Scientist: A phenylalanine on a target helix sits in the site facing our 65-residue, two-helix minibinder. The target is a putative toxin-antitoxin system toxin component of the PIN family, from Bacteroidales.

Target sequence: MRLYLDTNILVFLLGDHQSLDKDVLGMIFDYSNTLYTSTTCVHELIHLFQIKKISWRNQKGRHINAEDILDSLLSMSITILPISEKNLQVYATLPFLKDHRDPFDRLIIAQAISDKATLISSDLKFQWYEKYGLTFIQNKIGFVSPERRYEAPTVARPPQM

Starting binder: MTEAEERKLVNSTIDVQRMMKAHHETALSAIQASGDNSADAQAKIALRKDRIRRLEENIFNLQQT

Colleague: All structures and binding outcomes here are computational estimates, and none has been measured. Each trial compares one swap in the binder with the parent sequence, the best design so far.

Scientist: Evaluate T13I, in the first helix: better binder, worse binder, or equivalent?

Colleague: A better binder, by prediction. Thr13 rests against the target's Leu14. Isoleucine keeps that contact, reaches the target's Ser72, and gains a backbone hydrogen bond with Leu14. A larger, nonpolar side chain probably suits the neighboring leucine. T13I joins the parent sequence.

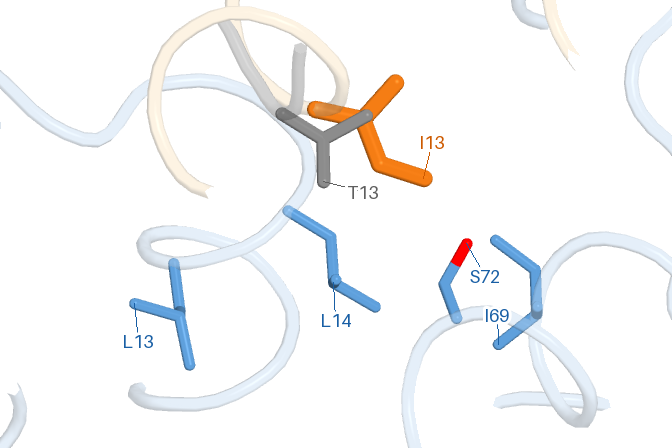
T13I beside target Leu14 and Ser72, with the old side chain gray, the new one orange and target residues blue. Only one of the repeated predictions is pictured each time, with dashes for its possible hydrogen bonds; some don't hold up in repeat predictions, and the text doesn't count them.

Scientist: Is L9K, a turn earlier, predicted to improve on the parent sequence?

Colleague: No, it is roughly equal. Leu9 touches the target's Trp56, and lysine touches both Trp56 and Gly15. Its long carbon stem may stand in for leucine. Leu9 stays.

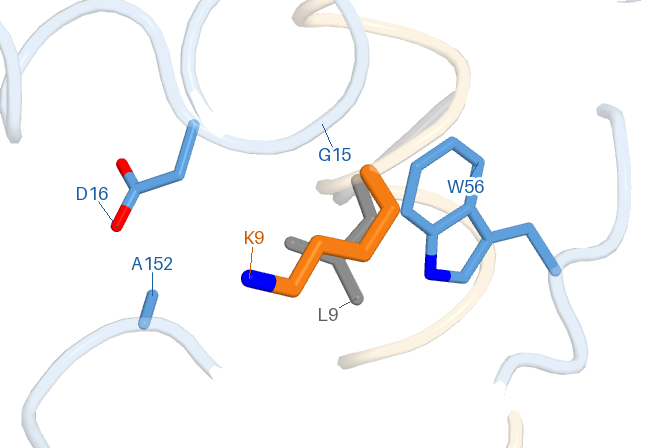
L9K near target Gly15 and Trp56.

Scientist: Is R48V, in the second helix, predicted to be the better binder?

Colleague: Yes, predicted better. Both side chains lie against the target's Tyr31, but the binder shifts. Its Glu6 now meets the target's His63 and Ile64, while its Val10 leaves the target's Trp56 and Arg57. Compact valine may let the helices settle more favorably, though the local contact alone doesn't explain the gain. R48V is carried forward.

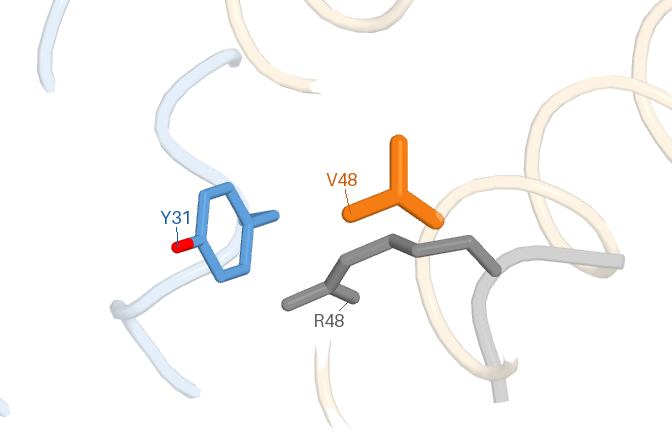
R48V beside target Tyr31.

Scientist: Should V16Y, in the first helix, bind worse than the parent sequence?

Colleague: Yes, far worse in the prediction. Val16 fits among the target's Leu13, His17 and Phe29, the phenylalanine you mention. Tyrosine also reaches the target's Asp16, Leu20 and Leu25 and makes hydrogen bonds to its backbone. But the binder moves, and its Glu6 loses the His63 contact and a hydrogen bond to the target's Ile64. The ring seems too bulky, gaining local contacts at the expense of the overall fit. Val16 stays.

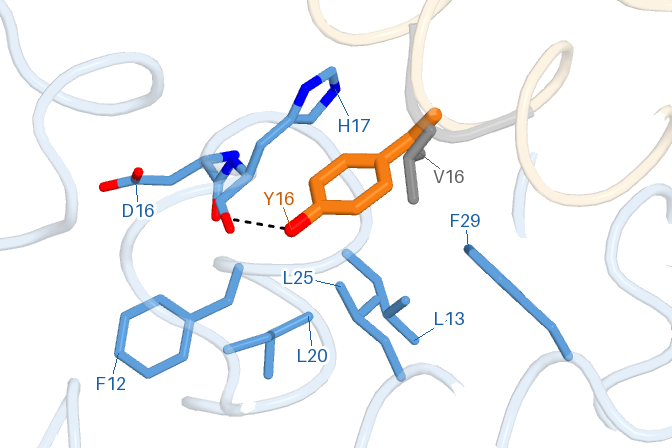
V16Y among target Leu13, Asp16, His17, Leu20, Leu25 and Phe29.

Scientist: Evaluate the effect on affinity of E6R, early in the first helix.

Colleague: Predicted affinity decreases. Glu6 hydrogen-bonds to the target's His63 and the backbone of Ile64, whereas arginine merely leans on Ile64. Glutamate accepts hydrogen bonds and arginine's side chain donates them, so this spot likely needs an acceptor. Glu6 is retained.

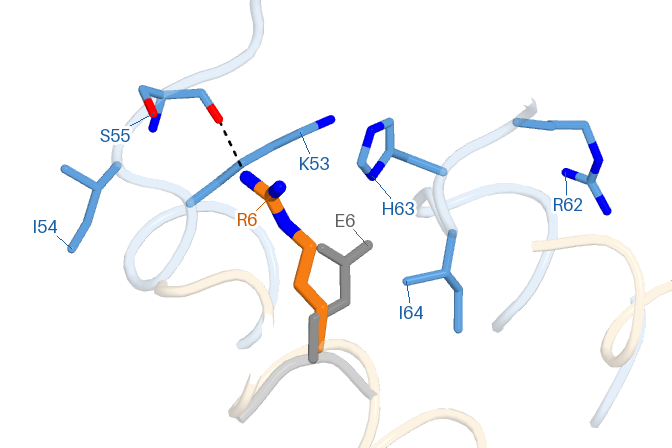
E6R near target His63 and Ile64.

Scientist: How should T65I, at the binder's C-terminal tip, rank against the parent sequence?

Colleague: Above it in predicted binding. Thr65 touches only the target's Arg62, while isoleucine spans Arg62, His63 and Ile64. The added nonpolar surface plausibly secures the tail against the same loop that the binder's Glu6 holds. T65I enters the parent sequence.

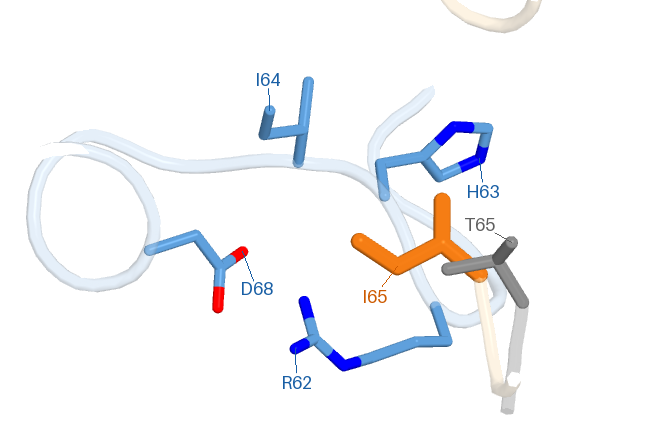
T65I beside target Arg62, His63 and Ile64.

Scientist: Evaluate I31W, late in the first helix: better, worse, or equivalent?

Colleague: Equivalent, as modelled. Ile31 lies against the target's Tyr31, and tryptophan hydrogen-bonds to it instead. The binder's Met20 also picks up the target's Ile28. Trading packing for a polar contact appears to break even, so Ile31 remains.

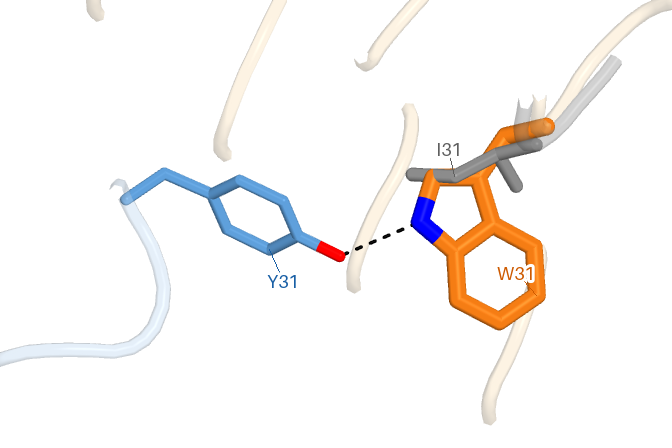
I31W beside target Tyr31.

Scientist: Is H23E, in the same helix, expected to be an improvement?

Colleague: No, it is about even. His23 touches the target's Phe29 and hydrogen-bonds to its backbone. Glutamate keeps only the packing, which suggests that this bond adds little. The parent sequence is unchanged.

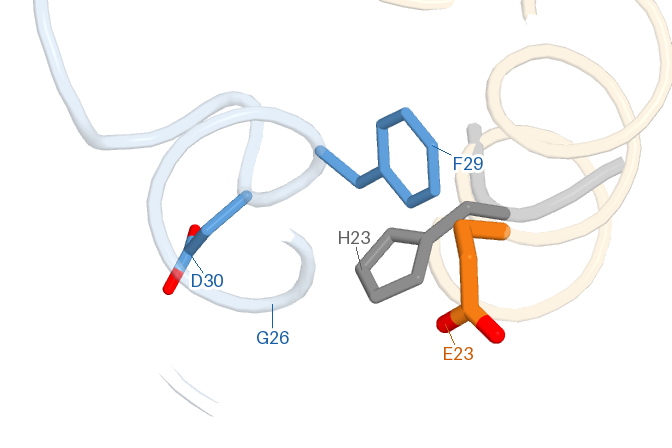
H23E near target Gly26, Phe29 and Asp30.

Scientist: Back at position 9, is L9I predicted to be the better binder?

Colleague: No, predicted comparable. In the current parent sequence, Leu9 sits against the target's Phe49 and Ile64. Isoleucine, branched nearer the backbone, only grazes the target's Leu14, Ile64 and Thr154, and the binder's Asn58 loses its hydrogen bond to the target's Ser75. Snug packing here seems dispensable. Leu9 stays.

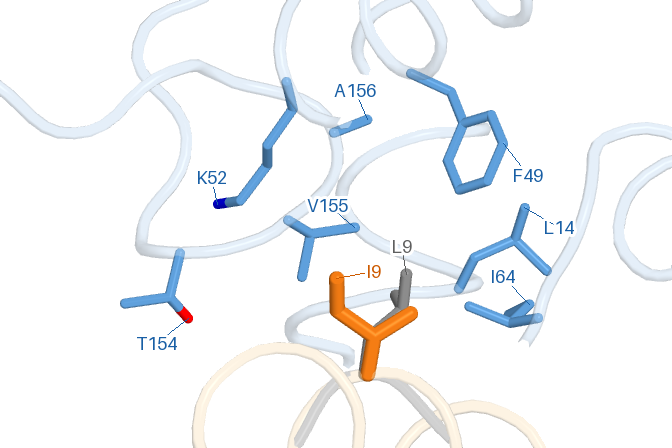
L9I near target Leu14, Phe49, Ile64 and Thr154.

Scientist: Should L9H bind worse than the parent sequence?

Colleague: Yes, it is predicted to be worse. Histidine leaves the target's Phe49 and Ile64 for Gly15, Asp16 and Trp56, hydrogen-bonding to the Gly15 backbone. The binder repositions, and its Glu6 loses hold of the target's His63. Since lysine is tolerated in the earlier parent sequence, the cost may come from this rearrangement more than from polarity itself. The swap is dropped.

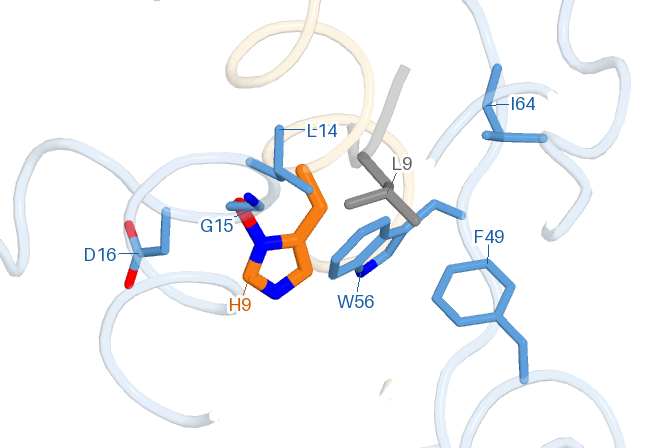
L9H among target Gly15, Asp16, Phe49, Trp56 and Ile64.

Scientist: Evaluate the effect on affinity of T2M, in the binder's N-terminal loop.

Colleague: There is no discernible effect on computed affinity. Thr2 just brushes the target's Trp56, while methionine lies along Ser55, Trp56 and Arg57. The binder's Glu5 and Asp15 gain hydrogen bonds, but its Met1 loses a backbone bond to the target's Lys52. Extra contacts at a presumably mobile end may be worth little. Thr2 remains.

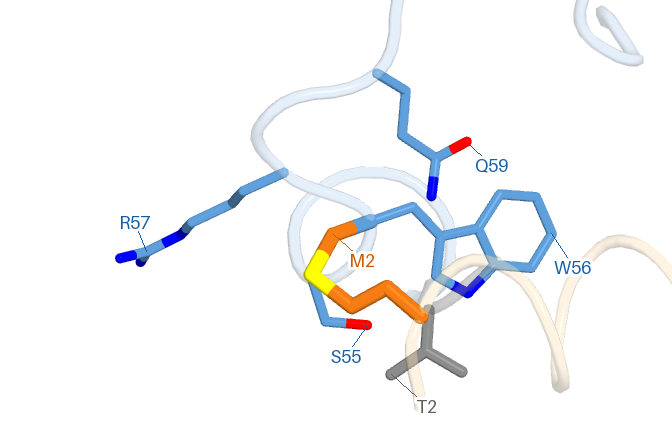
T2M alongside target Ser55, Trp56 and Arg57.

Scientist: How should I13M rank against the parent sequence?

Colleague: Level with it, by prediction. Methionine preserves isoleucine's packing and backbone bond with the target's Leu14 and extends to Ile64 and Ile69, while the binder's Leu9 slips off the target's Phe49. Either nonpolar side chain seems to serve, with no reward for longer reach. Ile13 is kept.

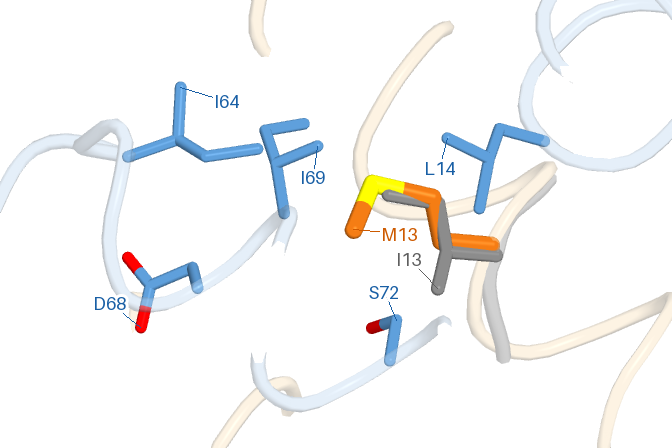
I13M among target Leu14, Ile64 and Ile69.

Scientist: Evaluate V10I, in the first helix: better, worse, or equivalent?

Colleague: Equivalent in the prediction. Both residues rest on the target's Ile64, so the extra carbon finds no new partner. Next door, the binder's Leu9 trades the target's Phe49 for Val155. Val10 stays.

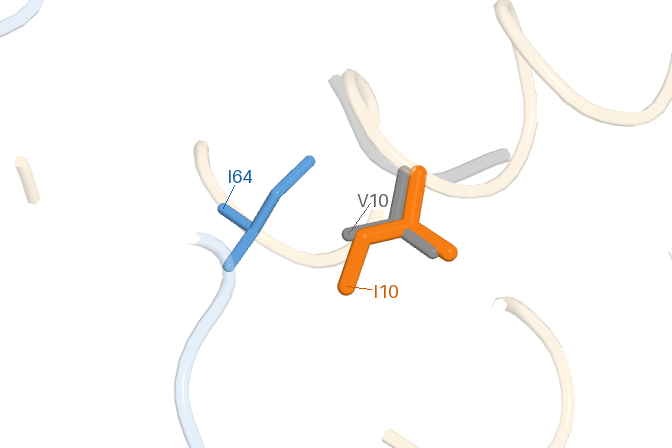
V10I beside target Ile64.

Scientist: Is L47W, in the second helix, predicted to improve on the parent sequence?

Colleague: No, it is much the same. Leucine and tryptophan both only skim the target's Tyr31, and the binder's Arg51 exchanges a hydrogen bond to that residue's backbone for packing against it. Position 47 is probably too peripheral for a large ring to help. Leu47 remains.

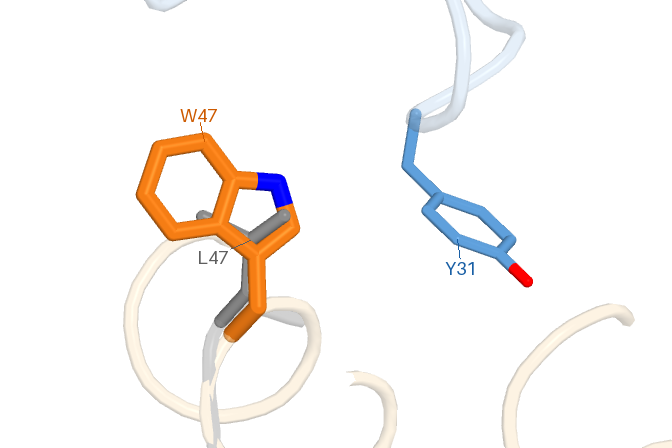
L47W near target Tyr31.

Scientist: Is M20I, midway along the first helix, predicted to be the better binder?

Colleague: No, predicted comparable. Methionine and isoleucine each contact the target's Phe29 and Met76. This nonpolar patch apparently accepts a flexible chain or a branched one. Met20 is retained.

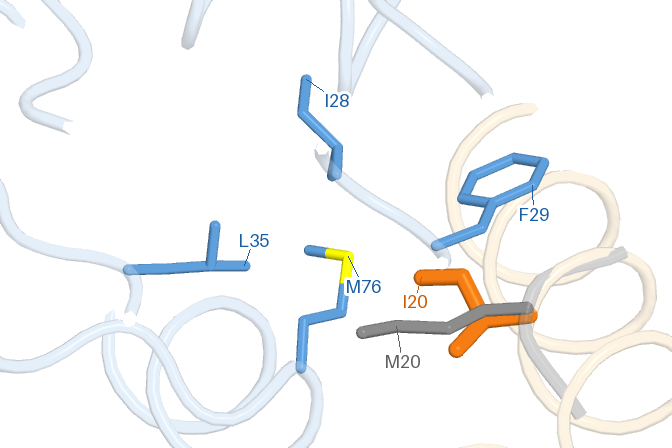
M20I beside target Phe29 and Met76.

Scientist: Should S12T, also in the first helix, bind worse than the parent sequence?

Colleague: No, its expected binding is about the same. Ser12 hydrogen-bonds to the backbone of the target's Leu14 and Gly15. Threonine loses those bonds but still touches Gly15, so they seem not to be decisive. Ser12 stays.

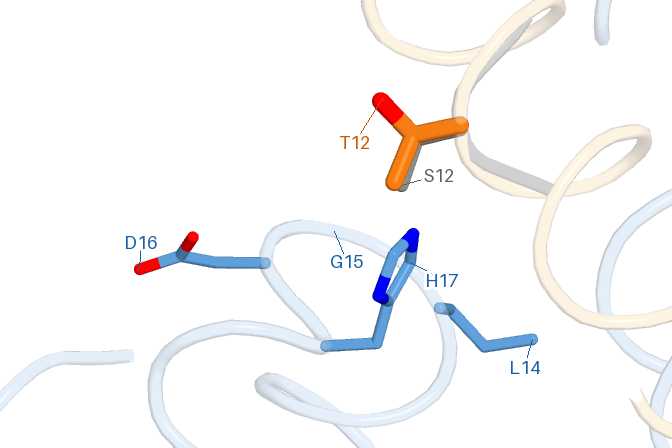
S12T near target Leu14 and Gly15.

Scientist: Which design ranks highest overall?

Colleague: The one carrying T13I+R48V+T65I. It is predicted to bind far better than the start, and its interface is modelled with confidence.

Its sequence is: MTEAEERKLVNSIIDVQRMMKAHHETALSAIQASGDNSADAQAKIALVKDRIRRLEENIFNLQQI

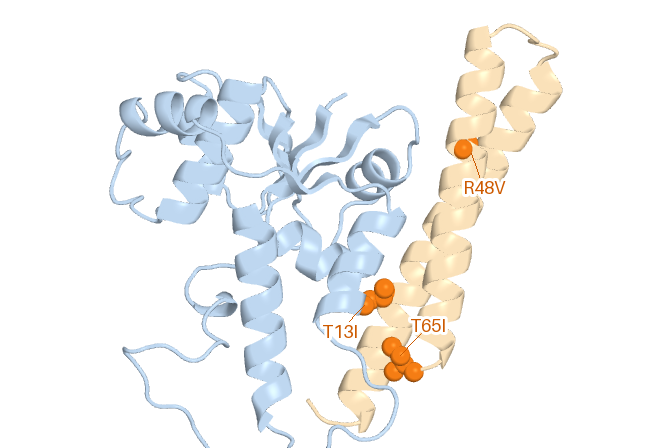
The whole final complex, with the target pale blue, the binder pale orange and the side chains of T13I+R48V+T65I as orange spheres.

Scientist: So what does this target want from a binder?

Colleague: The predictions favor a nonpolar stripe along the binder's first helix: isoleucine or methionine at 13 against the target's Leu14, compact valine at 16 beside Leu13 and Phe29, and methionine or isoleucine at 20 against Phe29 and Met76. They favor holding the target's loop around His63 and Ile64 with a hydrogen-bonding glutamate at 6 and a nonpolar isoleucine at 65. At 48, next to the target's Tyr31, they prefer valine to arginine.

Larger side chains at binder positions 2, 10, 31 and 47 bring no predicted gain. The predictions argue against tyrosine at 16, arginine at 6 and histidine at 9, each of which comes with the loss of the contact between binder position 6 and the target's His63.